# Editing a nanobody against a DUF6916 protein

The target was a DUF6916 domain-containing protein from Methylosinus.

Target sequence: MSIHDIAPRPMTLDEFVPMIGQILLADCNPSPAALELVSAKPLTNHGLTARPPFHLVFRSAPEVLLLPGVYAMRCGEWGPDAIYIEQMASLGFDAPGHYYQAVFN

Starting nanobody, numbered sequentially rather than by an antibody scheme: QVQLQESGGGLVQPGGSLRLSCAASGRTLSDYDASWFRQAPGKEREFVAVAWAGTDETFYADSVQGRFTVSRDDAKNTVYLQMNSLKPEDTAVYYCAILDFDGSEVLGRYWGQGTQVTVSA

Here is the predicted structure of the unmutated complex.
Amino acid sequence: MSIHDIAPRPMTLDEFVPMIGQILLADCNPSPAALELVSAKPLTNHGLTARPPFHLVFRSAPEVLLLPGVYAMRCGEWGPDAIYIEQMASLGFDAPGHYYQAVFN
Amino acid sequence: QVQLQESGGGLVQPGGSLRLSCAASGRTLSDYDASWFRQAPGKEREFVAVAWAGTDETFYADSVQGRFTVSRDDAKNTVYLQMNSLKPEDTAVYYCAILDFDGSEVLGRYWGQGTQVTVSA
Repeated sequence: MSIHDIAPRPMTLDEFVPMIGQILLADCNPSPAALELVSAKPLTNHGLTARPPFHLVFRSAPEVLLLPGVYAMRCGEWGPDAIYIEQMASLGFDAPGHYYQAVFN
Repeated sequence: QVQLQESGGGLVQPGGSLRLSCAASGRTLSDYDASWFRQAPGKEREFVAVAWAGTDETFYADSVQGRFTVSRDDAKNTVYLQMNSLKPEDTAVYYCAILDFDGSEVLGRYWGQGTQVTVSA
């Protein structure tokens, strides 16, 4: 499934929380990348967003690095859906791998 | 550096109850979302429950909804998982976890060592 075939849709925190600890597959060349959903949490709503905001953290294995961008992601029967992610810094030995965030406002 | 220690596991009959504890040292647990996971033999680790920091909000996996309750005792720097109406499929090693993240950088992922829960007749 190409990212261009996926219609944008609103997503909610509740659909992600059960996937914490599971692997989402992100469509990439030459093959899908595995991203663990590490965290899904609400963010403070300052009354400026149309929906409750939330934050996701993903992790890839050390040998896999995704550039910032929109990826078609799926997990079992969830998706495919388009999610914009960007890499977070991870400098400590206590956090091996590469970490990414997605912010939904 | 944070250290997490689970306790309270054991052998229990179906329909019974257990209360798991996750005690932290090195960090104040109330600053972090605290999550419970479990892993049965031969299966992937799965999400059980989360208590989000800074609110009273919690969320549960469908398989435990209505039977398990996650709570915090900030004075004891401890998170609990009350497990009621236990079933054989709840048999697993249970882990608590936090993510140390300062809003722009992941500083660490911390897991406890796990505590065994066995539900058997």

All structures and outcomes here were predicted, not measured, and real binding may differ.

## Step 1: W52F and E105V

The edits W52F in CDR2 and E105V in CDR3 ranked far worse than the starting design, which remained the template, the design to beat. Binder Trp52 had rested against target Leu13, Val17, Ala40, Lys41 and Pro42 and hydrogen-bonded to the Ala40 backbone, while binder Glu105 had touched target Ala89 and Leu91. The variant could not be placed reliably. Phenylalanine lacks tryptophan's bulk and ring NH, a plausible cause.

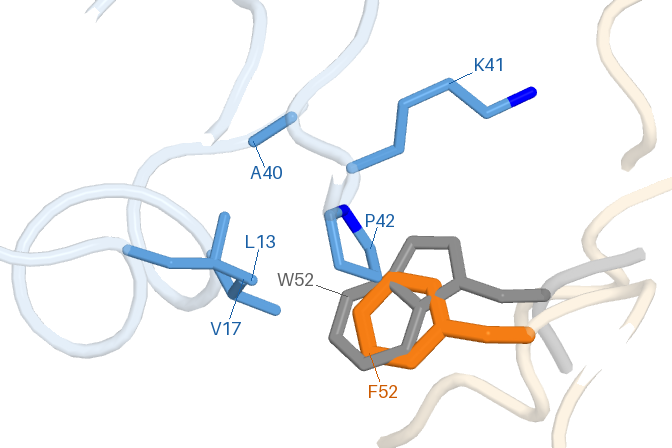
W52F, with the old side chain in gray, the new in orange, and target Leu13, Val17 and Ala40 to Pro42 in blue. In every panel, a dashed line is a polar contact in that particular model; some don't hold up in repeat predictions, and the text doesn't count them.

## Step 2: F101D and L107S

Together, F101D and L107S in CDR3 came out ahead and became the template. Binder Phe101 had lain against target His55 and Met88. Aspartate instead hydrogen-bonded to target Ser39 and made a backbone hydrogen bond with Lys41, suggesting that a small polar residue suited this strand. Binder Leu107 had only grazed the target and serine made no lasting contact, so that edit may have removed an exposed hydrophobic group.

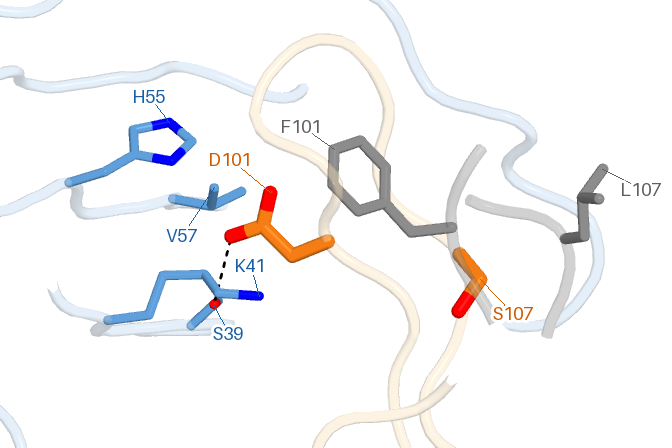
F101D and L107S near target Ser39, Lys41 and His55, with the old binder overlaid on the new pose.

## Step 3: E57Y and D100R

The design with E57Y and D100R was superior by the score, and both edits were kept. In CDR2, Tyr57 leaned on target Pro42 as glutamate had, and aromatic rings often stack well on proline. Binder position 100 had no stable contact before or after, and binder Arg109 lost its salt bridge to target Glu36. The contacts did not clearly explain the gain.

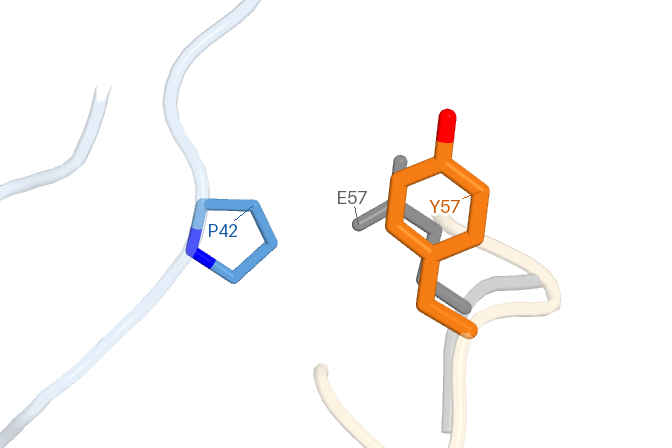
E57Y beside target Pro42.

## Step 4: W52Q and V106L

With W52Q and V106L, the design fell far behind the template in the prediction. No dependable pose emerged. Glutamine probably could not cover the broad patch beneath binder Trp52. Leucine may also have fitted poorly where binder Val106 had nestled among target Val57, Met88 and Tyr99.

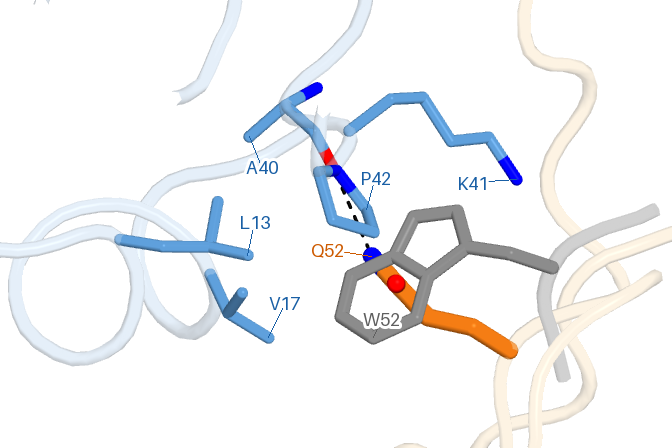
W52Q among target Leu13, Val17 and Ala40 to Pro42.

## Step 5: L99Q and D101H

The CDR3 pair L99Q and D101H ranked worse and was dropped. Gln99 exchanged leucine's nonpolar contact with target Val38 for a hydrogen bond to its backbone. His101 kept aspartate's hydrogen bonds with target Ser39, Lys41 and His55, but binder Val106 lost touch with target Val57. Poorer hydrophobic packing, or the missing negative charge near target Lys41, may have outweighed the new bond.

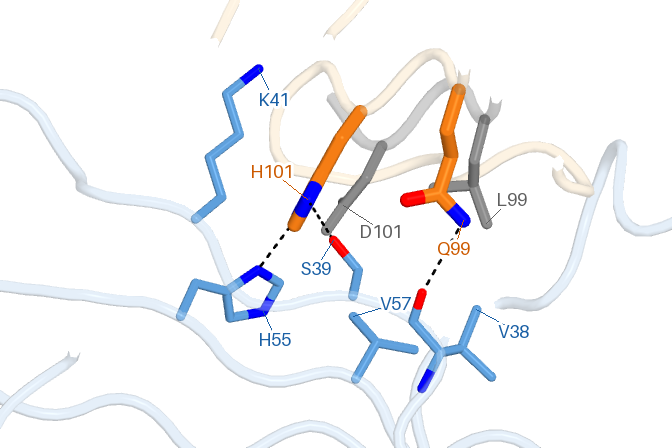
D101H and L99Q near target Val38, Ser39, Lys41 and His55.

## Step 6: D33S, E105Q and S107T

Combining D33S, E105Q and S107T proved far inferior to the template by the score. In CDR1, Asp33 had formed a salt bridge with target Lys41, whereas serine found no regular partner. Binder Gln105 gained contacts with target His55 and Gln101, binder Arg109 gained salt bridges, and Thr107 stayed at the margin. Leaving the target lysine unpaired was a likely cost, although the edit was not tested alone.

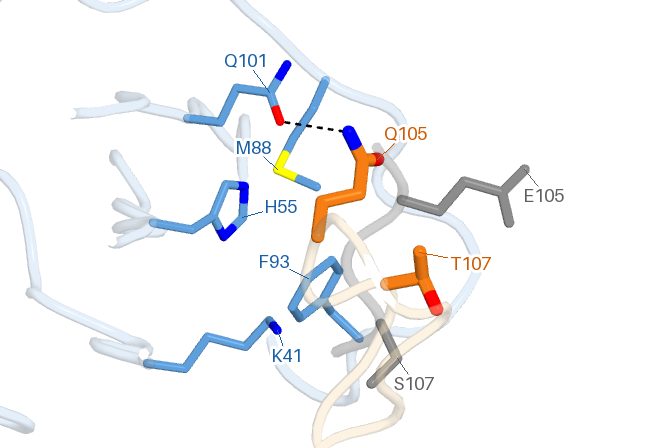
E105Q and S107T with target His55, Phe93 and Gln101, the old binder superimposed on the new pose.

## Step 7: W52Y, V106I and G108S

The variant carrying W52Y, V106I and G108S ranked far worse and was discarded. Its placement was too uncertain to read contacts from. As with phenylalanine, a smaller aromatic ring may have been insufficient at binder position 52. Added bulk at Val106, or at Gly108, whose backbone had bonded to target Asp94, could also have contributed.

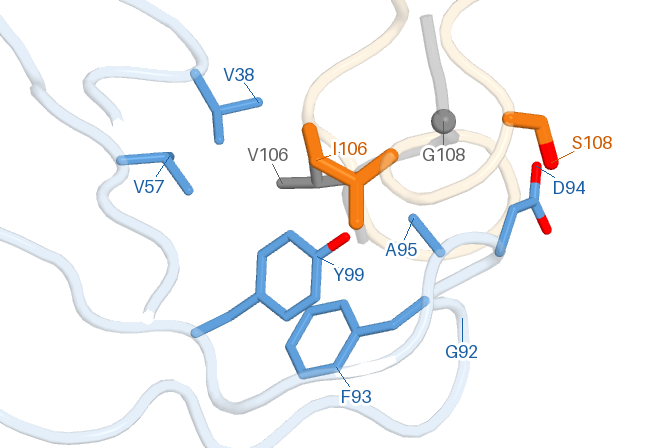
V106I and G108S near target Val57, Asp94 and Tyr99, with the variant overlaid on the earlier pose.

## Step 8: S104L, E105V and G108Q

The CDR3 edits S104L, E105V and G108Q ranked better and formed the next template. Binder Ser104 had merely brushed target Met88 and Ala89, whereas Leu104 made backbone hydrogen bonds with Ser90 and Leu91. Binder Gln108 kept the backbone bond to target Asp94 and added packing against it. Val105, replacing a glutamate by then out of contact, scarcely reached target Gly92. Together the edits seemed to seat CDR3 better along this target loop.

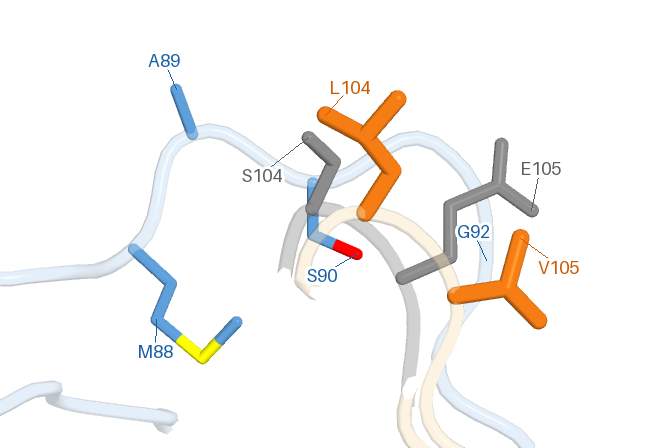
S104L and E105V beside target Met88, Ala89, Ser90 and Gly92.

## Step 9: Y57Q and F59P

In CDR2, Y57Q and F59P came out about level, so the template stood. Gln57 hardly reached target Pro42, and Pro59 touched only target Val17, where phenylalanine had also covered Asp14 and Pro18. New contacts from binder framework residues Phe37 and Phe47 to target Ile20 may have compensated.

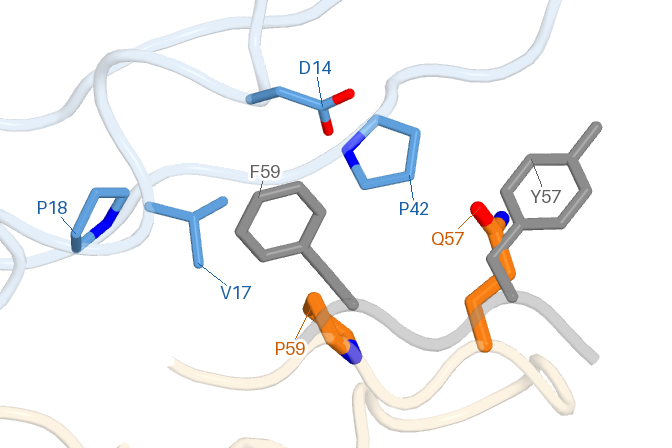
F59P and Y57Q with target Asp14, Val17, Pro18 and Pro42.

## Step 10: Y57H and R109H

Introducing Y57H and R109H put the design far behind in the prediction, and neither was kept. The complex had no trustworthy arrangement. Binder Tyr57 had covered target Pro42, and Arg109 had hydrogen-bonded to the backbone of target Val38. Since step 9 had tolerated losing the tyrosine, histidine's shorter reach at 109 seemed the likelier problem.

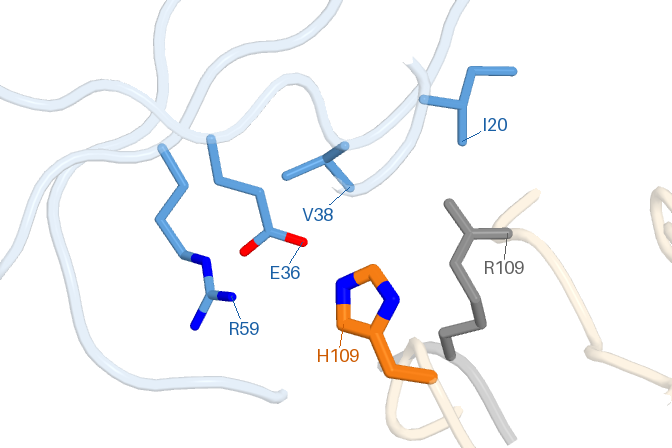
R109H near target Glu36, Val38 and Arg59, with the variant superimposed on the earlier pose.

## Step 11: L99Y and S107I

By the score, L99Y with S107I was far inferior to the template. Tyr99 pressed against target Val38 and Ser39, which leucine had only skimmed, while position 107 remained peripheral. Binder Asp101 lost its packing against target Ser39, and Gln108 its backbone bond to target Asp94. The large ring may have nudged CDR3 away from more useful contacts.

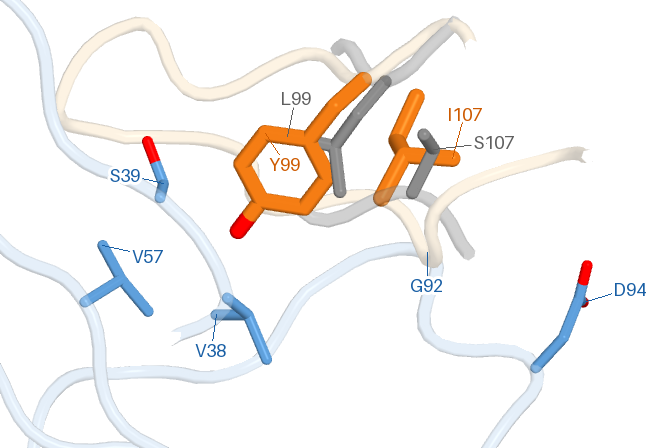
L99Y and S107I with target Val38, Ser39, Gly92 and Asp94.

## Step 12: W52I and D101Q

The pairing of W52I and D101Q ranked far worse, leaving the template unchanged. No reliable pose was found. Isoleucine is hydrophobic but offers neither tryptophan's flat face nor its hydrogen-bond donor. Glutamine also removed the charge beside target Lys41, so either edit could have been responsible.

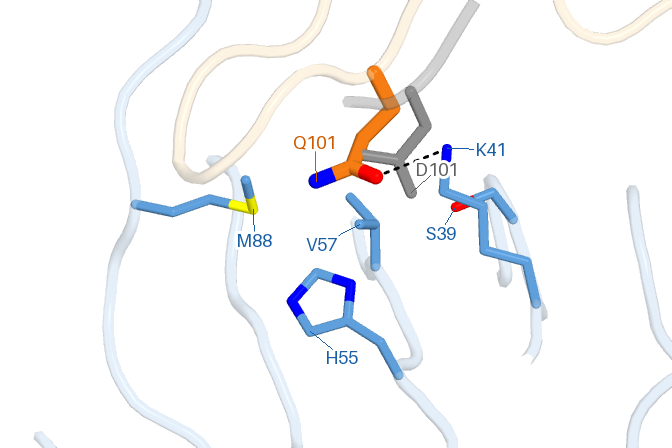
D101Q near target Ser39, Lys41 and His55.

## Step 13: L99I and V106A

The edits L99I and V106A came out behind and were set aside. Ile99 was as loosely engaged as leucine. Ala106 retained contact with target Met88 and Tyr99 but lost Phe93, and its backbone bonds moved from target Gly92 and Asp94 to Ala89 and Leu91. Valine's extra bulk may have held the two loops in a more favorable alignment.

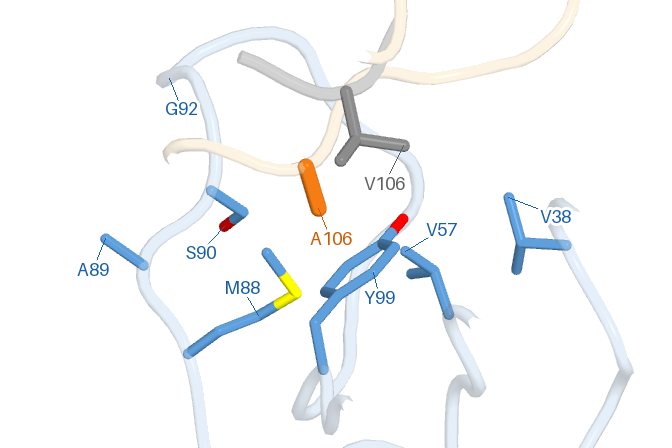
V106A among target Met88, Ala89, Ser90, Gly92 and Tyr99.

## Step 14: L104R and Q108S

With L104R and Q108S the ranking was essentially unchanged, and the template was retained. Arg104 preserved the backbone bond to target Leu91, and Ser108 the one to target Asp94, though without glutamine's packing. These binder positions appeared to work largely through the main chain.

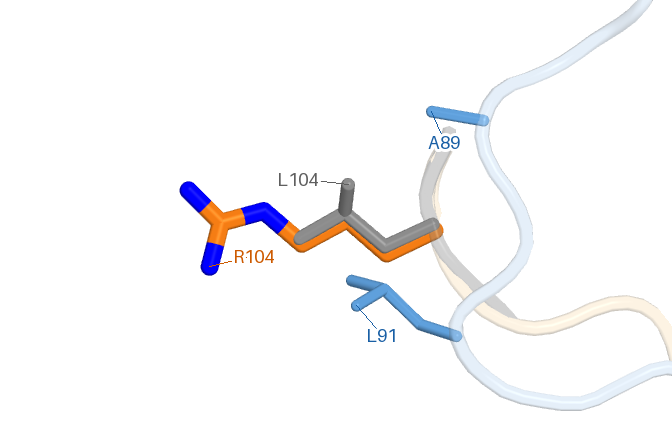
L104R beside target Ala89 and Leu91.

## Step 15: L104F and R109T

The combination of L104F and R109T was inferior by the score and was not adopted. Phe104 lost the backbone bonds to target Ser90 and Leu91, and the short Thr109 no longer reached target Val38. Binder Gln108 also lost its bond to target Asp94. This loosening of CDR3 probably accounted for the decline.

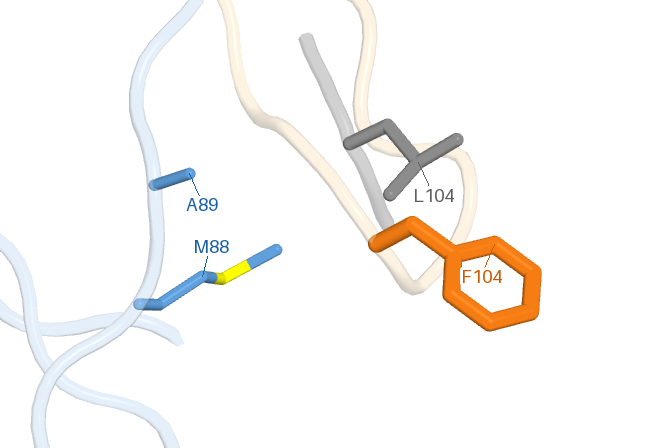
L104F beside target Met88 and Ala89.

## Step 16: F59I and L99Y

Together, F59I and L99Y ranked far worse than the template. Ile59 stayed on the target helix, exchanging Pro18 for Leu13, and Tyr99 again lay against target Val38 and Ser39. The contacts offered no clear explanation, though the resemblance to step 11 cast suspicion on the tyrosine.

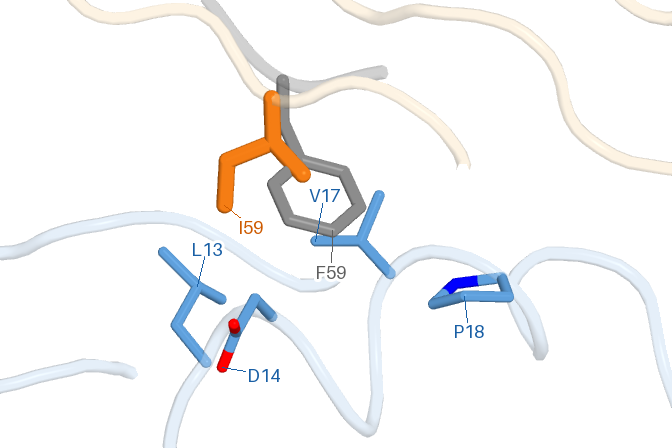
F59I against target Leu13, Asp14, Val17 and Pro18.

## Step 17: F59L, D101Q and S107Q

The design with F59L, D101Q and S107Q came out far behind the template. The binder adopted a different pose, with Leu59 on target Leu13 and Asp14 but off Val17 and Pro18. Binder Gln101 bonded to the target Ala40 backbone instead of Ser39, and Gln107 drifted toward target Ile20 and Glu36. Losing aspartate's anchorage may have encouraged the shift.

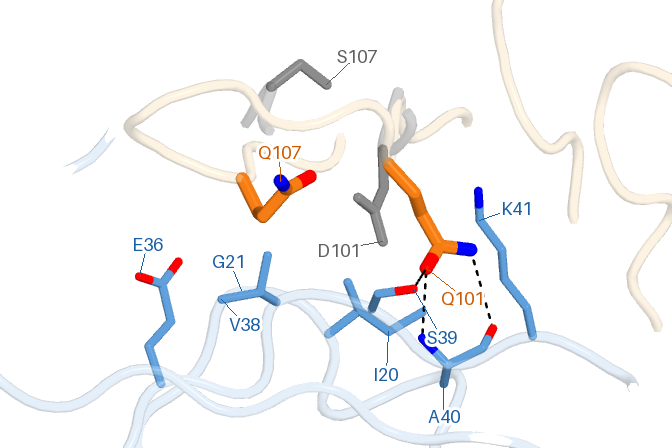
D101Q and S107Q near target Ile20, Glu36 and Val38 to Lys41, with the old binder overlaid on the new pose.

## The best design and what the predictions favored

The template from step 8 was the best overall. It carried E57Y, D100R, F101D, S104L, E105V, L107S and G108Q, ranked far better than the start, and had a confidently predicted interface.

Final sequence: QVQLQESGGGLVQPGGSLRLSCAASGRTLSDYDASWFRQAPGKEREFVAVAWAGTDYTFYADSVQGRFTVSRDDAKNTVYLQMNSLKPEDTAVYYCAILRDDGLVVSQRYWGQGTQVTVSA

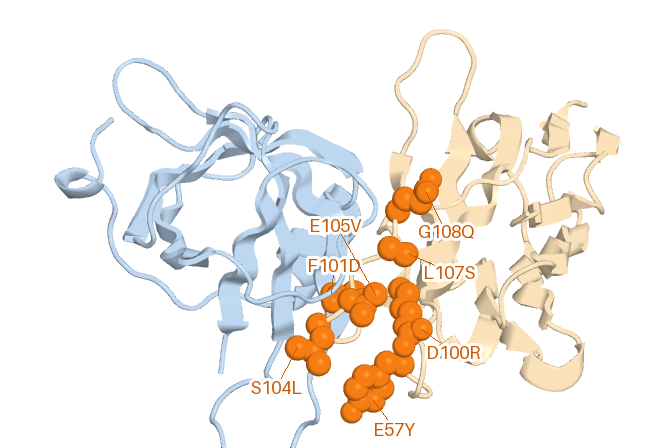
The final complex, with the target in pale blue, the binder in pale orange and side chains that differ from the start as orange spheres.

Because edits always came in groups, the preferences at single positions remained inferences. The predictions favored tryptophan at binder position 52, spanning the target's helix at Leu13 and Val17 and its strand from Ala40 to Pro42. Every variant without it lacked a reliable pose. They also favored short acidic side chains at binder positions 33 and 101, facing target Lys41 and Ser39.

Further along CDR3, the preferred arrangement was a compact valine at 106 against target Met88, Phe93 and Tyr99, backbone bonds from 104, 106 and 108 to the target's Ser90 to Asp94 loop, and a long arginine at 109 reaching the target Val38 backbone. Binder Phe47, Tyr57 and Phe59 added aromatic packing, although 57 and 59, like 104 and 108, accepted some substitutions.

The predictions argued against replacing binder Trp52, neutralizing Asp33 or Asp101, resizing Val106, shortening Arg109, or placing tyrosine at 99. Designs that enlarged Ser107 also fared poorly, though always alongside another suspect edit.